# Mutational analysis of a minibinder against Methanopyrus rubrerythrin

Target, rubrerythrin from Methanopyrus: MPGLEEHLERWFKNESEAVTVYRTLAGLAEEAGMSEVAETFRKIADEELRHAAIVARIAGKLSEDIRAEVERLAEREAQAAELRRNVIEEYGDEMSEDVRAYLISTAHDEERHTKMLRNLLKRLE

Starting binder: NEVTEEEAEEEADFVDALERVRVHVQEMVDESRGPEREFLEDLLDAIEDFLEEVANGEDFGDAFRNLLRELEDAAERARRQ

In silico complex, binder last:
């Protein structure tokens, strides 16, 4: 099983890297004023994250390294959500409604992703 | 070396992921028009430049830094339109 475990680990990392890239592209598109392009990149990122979770579920029964990577990803998602909540709390009245709505929506998405990843970790126990 | 081997694997994983991203961005370009298409073409160019640089054996860190710069430049150009 070492060959299978290594392939699954690489697959998980590939899916996780793609999520990061698509989220970066979504941020750039929003900065550019291209809201529909940004939403498309976010949707693709969500799909890649779901793929990563599936791979992690399979691989987590086979590898503690994959489980550790899922834990790190869940923590990064939780930290990103908290950062957005803190910005909203401190500066929300100074923002346009569109910017505020965007931050709220993305914070909710990241909270949902955090819960999904943490639930996956429980099922791998 | 375990460190060198791990770094090469991580770089290869990123390259593979970025190739998949390139395909999606190309599809978006093909279906887009106007300022959105120009923006997406700039993103695609930055991604393709990175992939070519790495394939030609250029330093990964330098190529990655250049990728980030080109992506930011694309967003700035699009905002000025």
């Amino acid at each position: 099983m070492p060959g299978l475990e290594e392939h699954l680990e690489r697959w998980f990392k590939n899916e996780s890297e793609a999520v990061t890239v698509y989220r970066t592209l979504a941020g750039l598109a929003e900065e550019a004023g291209m809201s529909e392009v940004a939403e498309t990149f976010r949707k693709i990122a969500d799909e890649e994250l779901r793929h990563a979770a599936i791979v992690a579920r399979i691989a987590g029964k086979l590898s503690e390294d994959i489980r550790a990577e899922v834990e790190r990803l869940a923590e990064r998602e939780a930290q990103a959500a908290e950062l957005r909540r803190n910005v909203i709390e401190e500066y929300g009245d100074e923002m346009s409604e569109d910017v505020r709505a965007y931050l709220i929506s993305t914070a909710h998405d990241e909270e949902r992703h955090t819960k999904m990843l943490r639930n996956l970790l429980k099922r791998l126990e | 070396n375990e460190v060198t081997e791990e770094e090469a694997e991580e770089e290869a994983d990123f390259v593979d992921a970025l190739e998949r991203v390139r395909v999606h961005v190309q599809e978006m370009v093909d279906e887009s028009r106007g300022p959105e298409r120009e923006f997406l073409e700039d993103l695609l160019d930055a991604i393709e430049d990175f992939l070519e640089e790495v394939a030609n054996g250029e330093d990964f860190g330098d190529a990655f830094r250049n990728l980030l710069r080109e992506l930011e430049d694309a967003a700035e150009r699009a905002r000025r339109q």

All structures and effects reported here were computed, and none was measured in the laboratory.

Mutant 1. The starting binder served as the template and received Pro35→Val + Ala75→Pro. Pro35, in helix 2, grazed target Met34, and Ala75, in helix 3, rested on target Leu28. The mutant ranked about level with the template and was not kept. Val35 packed on Met34 and Pro75 reached target Leu28, Glu31 and Ala32, but binder Leu71 left target Leu25, possibly offsetting these gains.

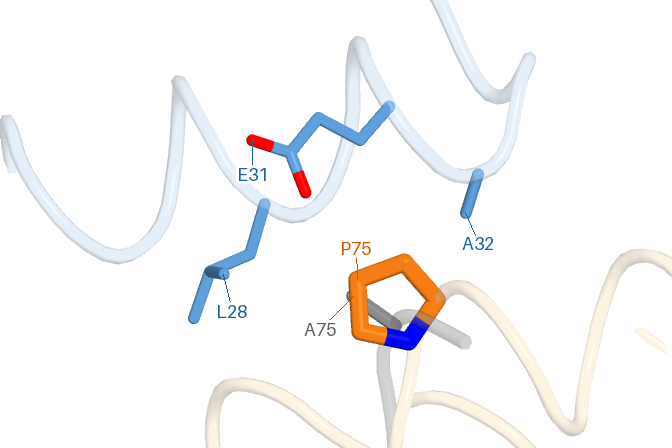
Ala75→Pro beside target Leu28, Glu31 and Ala32, with the old side chain gray, the new one orange and target residues blue. Only one of the repeated predictions is pictured each time, with dashes for its possible hydrogen bonds; the discussion ignores those that don't recur across predictions.

Mutant 2. Phe39→Leu + Leu40→Ser + Leu43→Asn altered helix 2, where Phe39 lay against target Leu28, Ala29, Ala32, Met34 and Val37, and both leucines met target Phe41. The changes were predicted to impair binding severely. No reliable complex emerged, probably because smaller or polar side chains covered this hydrophobic patch poorly.

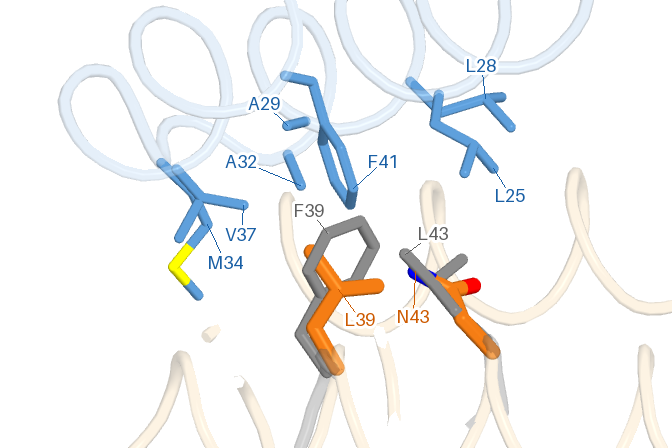
Phe39→Leu and Leu43→Asn overlaid on the template's pose, near target Leu28, Met34, Val37 and Phe41.

Mutant 3. Asp13→Asn + Ala17→Asp + Val25→Arg fell in helix 1. Asp13 formed a salt bridge with target Arg10, Ala17 touched target Glu17 and Ala18, and Val25 touched target Phe41. The mutant ranked far lower, and its placement was uncertain. Losing the salt bridge, setting an acid beside Glu17 and pressing a charge against Phe41 could each have contributed.

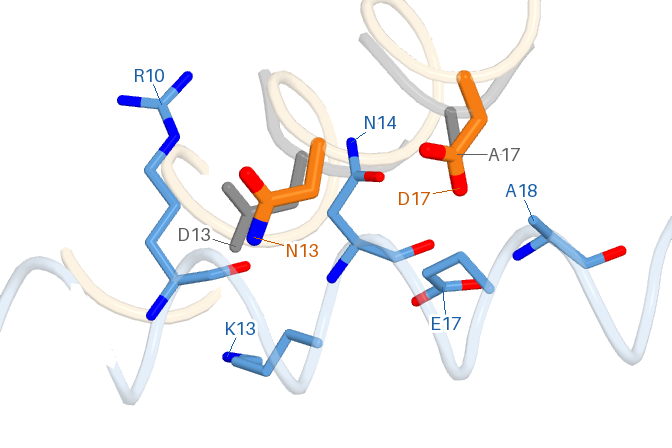
Ala17→Asp and Asp13→Asn overlaid on the template's pose, near target Arg10, Glu17 and Ala18.

Mutant 4. Val21→Ala + Ala75→Gln replaced the helix 1 valine that packed on target Val21 and Tyr22, and the alanine on target Leu28. The pair ranked lower. Ala21 retained Tyr22, adding a backbone hydrogen bond, but lost the target's Val21. Gln75 hydrogen-bonded to target Glu31, while the binder's Asp16 salt bridge and Leu71 contact with target Leu25 disappeared. The new polar bonds apparently did not repay these losses.

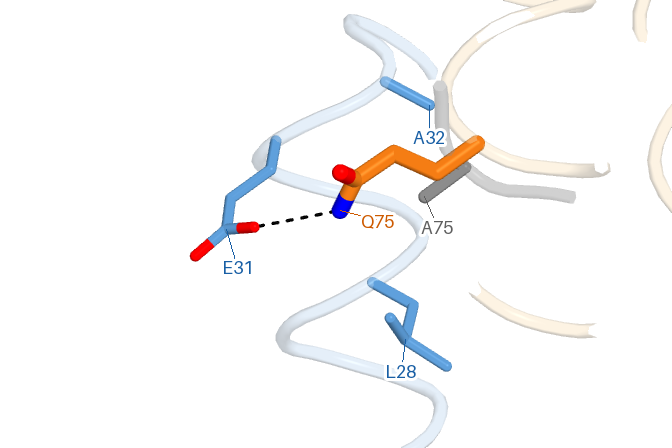
Ala75→Gln beside target Leu28, Glu31 and Ala32.

Mutant 5. In Leu43→Met + Leu71→Phe, the first leucine had touched target Phe41 and the second, in helix 3, target Leu25 and Leu28. This combination was predicted to impair binding. Phe71 kept the same partners, whereas Met43 moved from Phe41 to Leu25 and Leu28. Both remained hydrophobic, so shape may have been the difficulty.

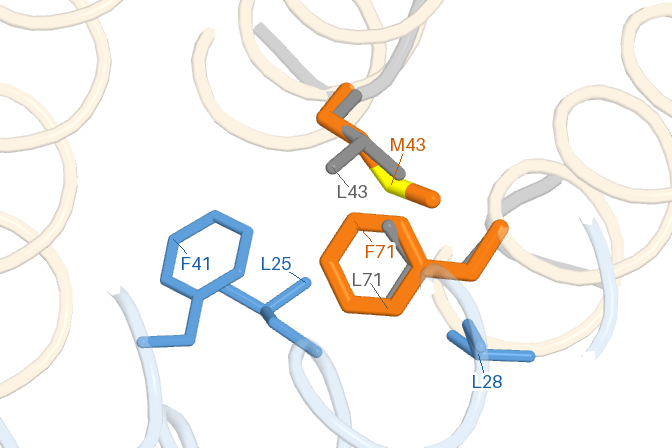
Leu71→Phe and Leu43→Met with target Leu25, Leu28 and Phe41.

Mutant 6. Met28→Phe + Glu36→Lys + Glu72→Asn spanned all three helices. Met28 packed on target Thr40 and Phe41, Glu36 lay on target Met34 and Val37 near the target's own Glu36, and Glu72 skimmed target Leu28. The mutant ranked below the template. Phe28 added target Val37, and salt bridges joined Lys36 to target Glu36 and binder Arg79 to target Glu31. Lys36 lost Met34, but the largely favorable contacts did not explain the decline.

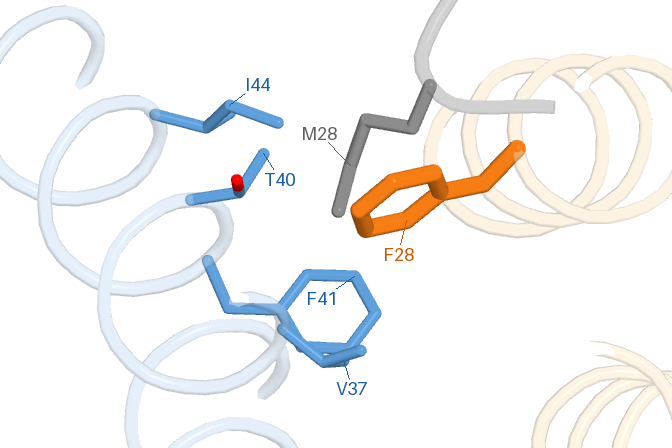
Met28→Phe with target Val37, Thr40, Phe41 and Ile44.

Mutant 7. Ala12→Asp + Phe39→Met + Leu71→Ile changed a helix 1 residue at the edge of target Arg10, the ring beside target Met34 and Val37, and the leucine on target Leu25 and Leu28. A large drop in rank followed, with no dependable pose. As in mutant 2, removal of the broad, rigid Phe39 ring was a plausible cause, though it was not tested alone.

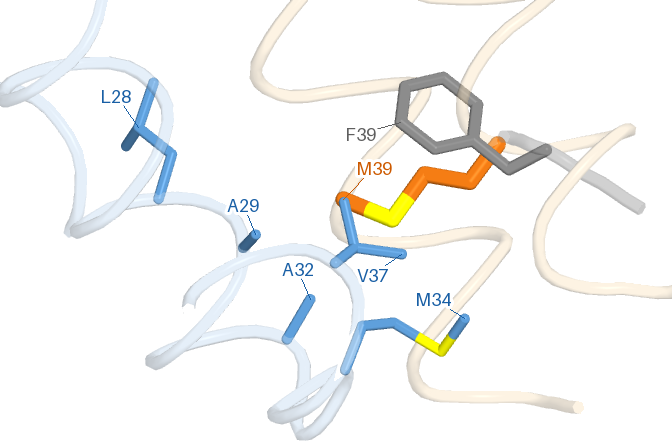
Phe39→Met with target Leu28, Ala29, Ala32, Met34 and Val37.

Mutant 8. Glu10→His + Ala17→Gln + Met28→Glu lay along helix 1. Glu10 had no stable partner, Ala17 met target Glu17 and Ala18, and Met28 covered target Thr40 and Phe41. The set was predicted to impair binding greatly. The complex could not be modelled with confidence, perhaps because polar groups now occupied two nonpolar packing positions.

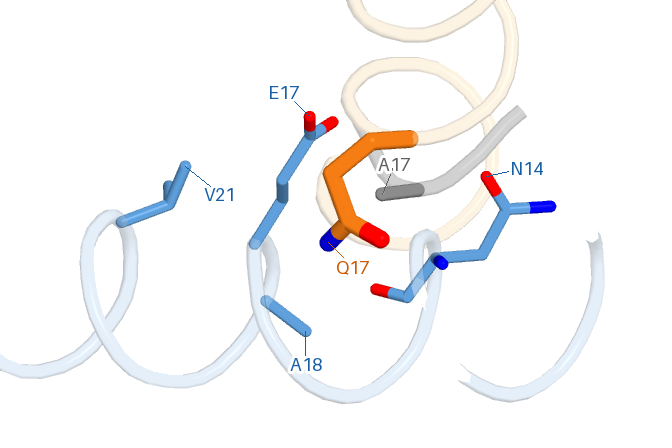
Ala17→Gln with target Asn14, Glu17, Ala18 and Val21.

Mutant 9. Leu43→Ala + Glu72→Gln + Ala75→Ile replaced the leucine on target Phe41 and two helix 3 residues at target Leu28. The mutant ranked much lower and had no clear binding position. Alanine probably left a gap at 43. Bulk at 75 was a less obvious cause, since proline and glutamine had both been accommodated there.

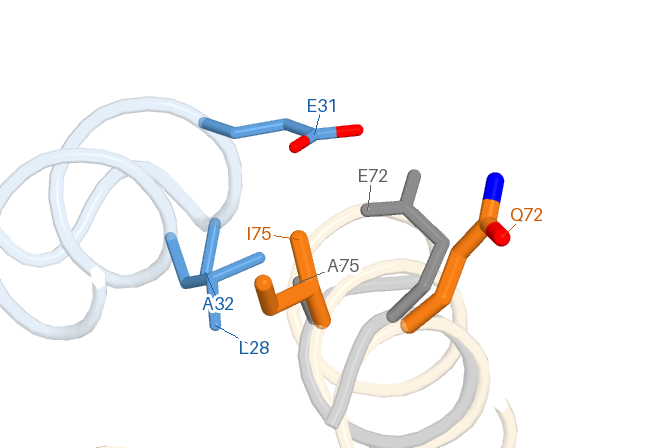
Ala75→Ile and Glu72→Gln overlaid on the template's pose, near target Leu28, Glu31 and Ala32.

Mutant 10. Asp16→Gln + Met28→Asp exchanged two helix 1 residues, one salt-bridged to target Arg10 and the other lying on target Thr40 and Phe41. Predicted binding was heavily impaired, and no trustworthy pose remained. Together with mutant 8, this suggested that an acid at 28 was costly, since burial against Phe41 would strip it of water.

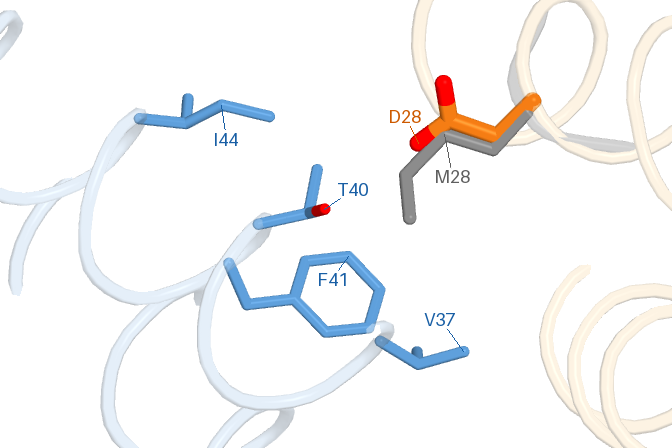
Met28→Asp overlaid on the template's pose, near target Val37, Thr40, Phe41 and Ile44.

Mutant 11. Met28→Leu + Leu40→Val substituted two residues that shared target Phe41, with Met28 also touching target Thr40. The mutant ranked lower. Leu28 of the binder kept only Phe41, and Val40 shifted to target Val37. The shorter side chains seemed to lack the necessary reach, and a new contact between binder Arg79 and target Ala32 did not compensate.

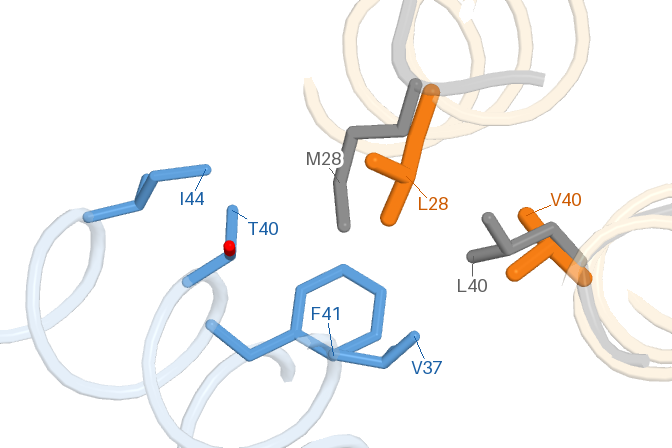
Met28→Leu and Leu40→Val with target Val37, Thr40, Phe41 and Ile44.

Mutant 12. Glu10→Gln + Ala17→Tyr + His24→Leu involved the unpartnered Glu10, the alanine on target Glu17 and Ala18, and a helix 1 histidine that hydrogen-bonded to target Tyr22 and touched target Ile44. It ranked far below the template, without a credible pose. Tyrosine may have been too large for position 17, although the other changes could not be excluded.

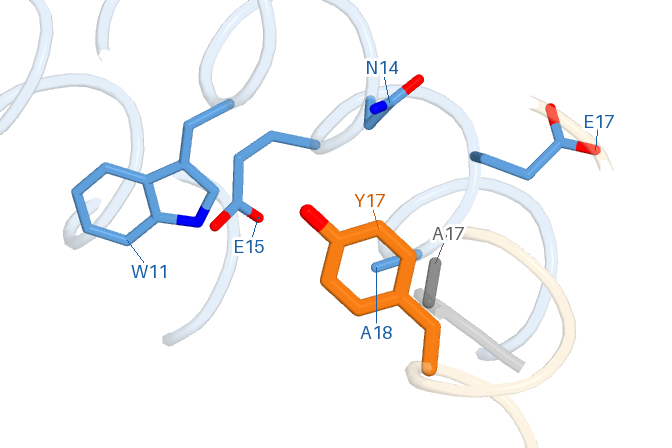
Ala17→Tyr with target Trp11, Asn14, Glu15, Glu17 and Ala18.

Mutant 13. Val21→Gly + Phe39→Gln + Leu40→Ile affected packing on target Val21 and Tyr22, on the Leu28-to-Val37 patch, and on Phe41, respectively. These changes were predicted to impair binding sharply, and the binder's position was unresolved. Glycine removed a side chain and tends to destabilize helices, while glutamine was probably a poor substitute for an aromatic ring.

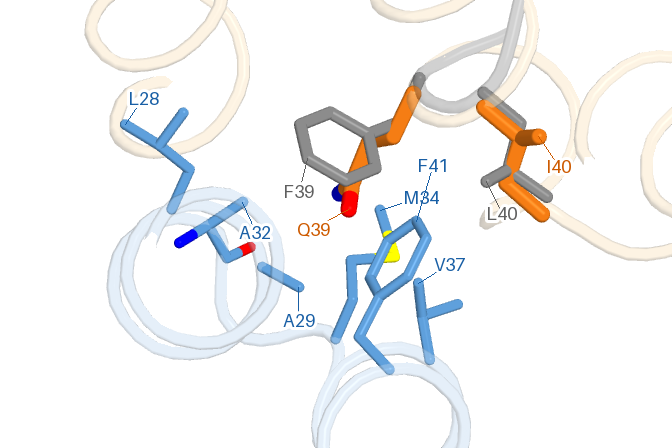
Phe39→Gln and Leu40→Ile overlaid on the template's pose, near target Leu28, Met34, Val37 and Phe41.

Mutant 14. Glu10→Arg + Phe14→Lys + Leu40→Arg replaced the free glutamate, a helix 1 ring on target Val21, and the leucine on target Phe41. The mutant ranked lower. It adopted a different pose, in which Lys14 paired with target Glu31, Arg40 brushed target Ala18 and Tyr22, and binder Arg10 had no stable partner. Charges on the hydrophobic face likely disfavored the original arrangement.

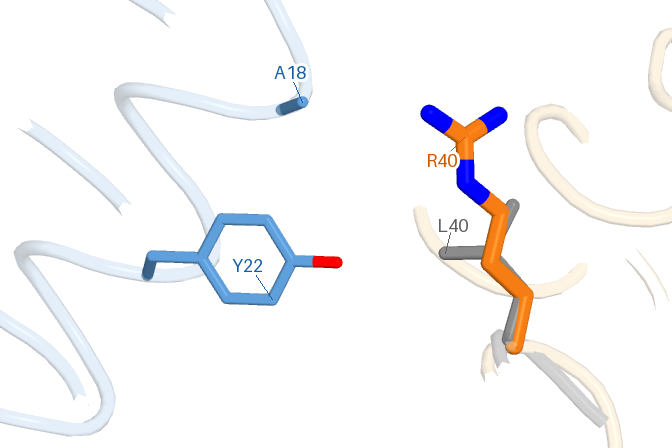
Leu40→Arg near target Ala18 and Tyr22, with the template overlaid on the mutant's pose.

Mutant 15. In Asp16→His + His24→Trp + Arg79→Glu, the original residues had bridged to target Arg10, engaged target Tyr22 and Ile44, and, from helix 3, grazed target Glu31 and Ala32. The result was a lower rank. His16 lost the salt bridge, and Trp24 kept the packing without the hydrogen bond. Glu79 packed on Glu31 and Ala32, where charge repulsion may have hurt.

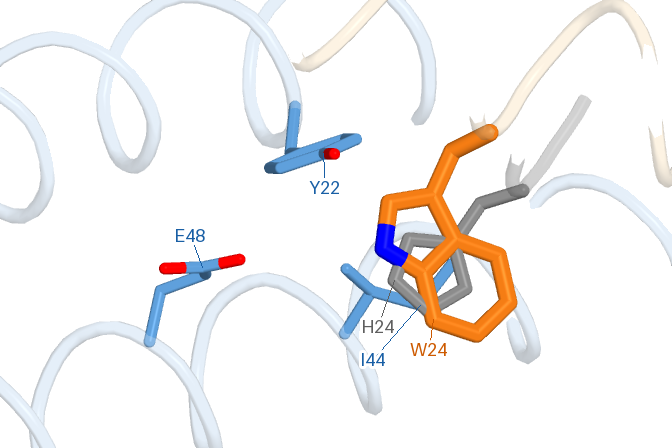
His24→Trp with target Tyr22, Ile44 and Glu48.

Mutant 16. Ala12→Tyr + Met28→Arg + Leu71→Phe altered residues bordering target Arg10, covering Thr40 and Phe41, and resting on Leu25 and Leu28, respectively. They were predicted to impair binding. Tyr12 stayed peripheral and Phe71 added target Thr24, but Arg28 scarcely reached Thr40. Both it and binder Leu43 lost target Phe41, which probably mattered more than the added contacts.

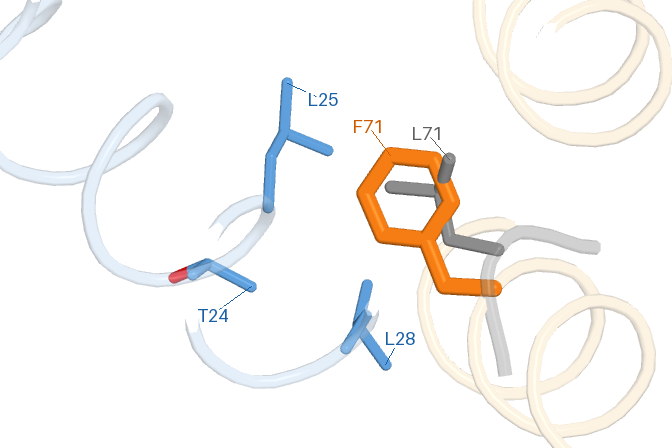
Leu71→Phe with target Thr24, Leu25 and Leu28.

Mutant 17. Ala17→Leu + Glu41→Gln changed the alanine on target Glu17 and Ala18 and a helix 2 residue with no lasting target contact. The pair was predicted to improve binding and became the template. Leu17 extended to target Val21, which binder Phe14 released, and binder Ala78 reached target Ala32. The salt bridges from binder Asp16 to target Arg10 and binder Arg20 to target Glu15 were lost. Better nonpolar filling at 17 was the likelier explanation, although Gln41, still unpartnered, also reduced the negative charge facing an acidic target.

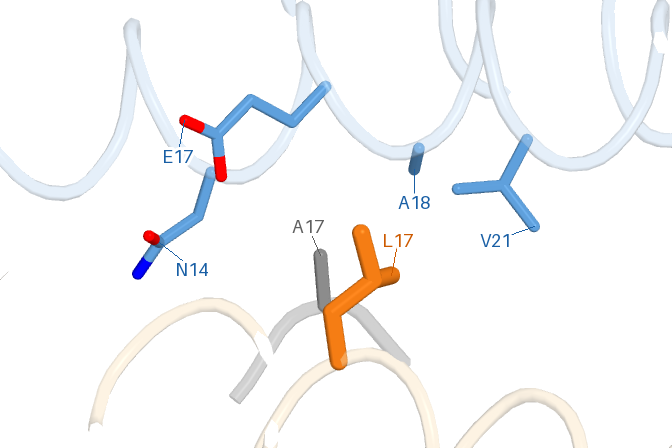
Ala17→Leu with target Asn14, Glu17, Ala18 and Val21.

Mutant 18. The new template received Glu9→Gln + His24→Val + Leu43→Phe. Glu9, in helix 1, skimmed target Arg10, His24 packed on and hydrogen-bonded to target Tyr22, and Leu43 touched target Phe41. The mutant ranked higher and became the template in turn. Gln9 packed on Arg10, Val24 held Tyr22 without a hydrogen bond, and Phe43 spanned target Leu25, Leu28 and Phe41. Binder Leu71 regained Leu25, while it and Phe39 relinquished Leu28. The new ring may have filled the hydrophobic patch more completely, but its contribution was not isolated.

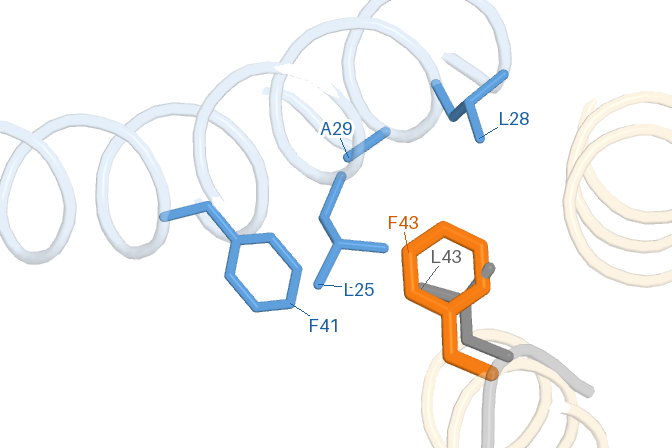
Leu43→Phe with target Leu25, Leu28, Ala29 and Phe41.

Mutant 19. Arg20→Glu + Glu36→Asp + Ala75→Glu was made on that template. Arg20, in helix 1, lightly touched target Asn14, Ala18, Tyr22 and Glu48, Glu36 packed on target Met34 and Val37, and Ala75 on target Leu28. The mutant ranked far lower and gave no reliable complex. New acids near target Glu48 and Glu31 may have been repelled, and aspartate offered less packing surface at 36.

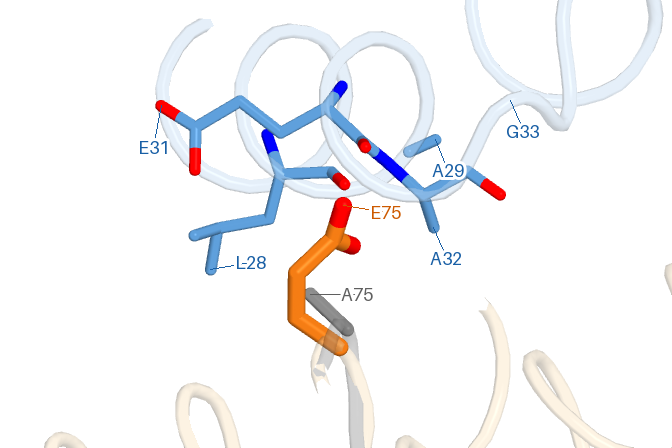
Ala75→Glu overlaid on the template's pose, near target Leu28, Glu31 and Ala32.

The best design was mutant 18, which carried Glu9→Gln + Ala17→Leu + His24→Val + Glu41→Gln + Leu43→Phe. It ranked far above the starting binder and had a confidently predicted interface.

Final binder: NEVTEEEAQEEADFVDLLERVRVVVQEMVDESRGPEREFLQDFLDAIEDFLEEVANGEDFGDAFRNLLRELEDAAERARRQ

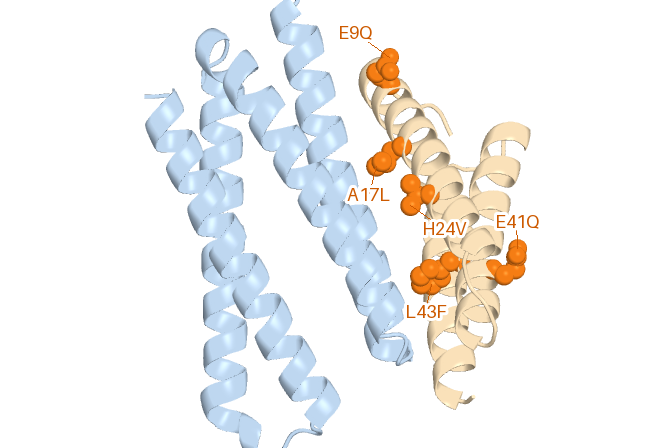
The final complex, with the target pale blue, the binder pale orange and side chains differing from the start as orange spheres.

The predictions favored continuous hydrophobic cover of the target's helical surface, although every mutant combined changes and individual roles remained inferences. In binder helix 2, they favored aromatic rings at 39, against target Ala29, Ala32, Met34 and Val37, and at 43, against target Leu25, Leu28 and Phe41. Binder Val25, Met28 and Leu40 completed the packing around target Phe41. In helix 1, medium-sized aliphatic side chains suited 17, on target Glu17 and Ala18, and 21 and 24, on target Tyr22. At the margins, binder Gln9 and Asp13 met target Arg10, Glu36 lay on target Met34 and Val37, Leu71 and Ala75 covered target Leu25 and Leu28, and Arg79 hydrogen-bonded to the backbone of target Glu31.

The predictions disfavored mutants that removed the Phe39 ring, shrank binder residues 21, 40 or 43, put charges at 17, 25, 28 or 40, or added acids near the target's glutamates. Additional salt bridges and hydrogen bonds did not reliably raise the rank, and both gains came with closer-fitting nonpolar side chains despite the loss of such bonds.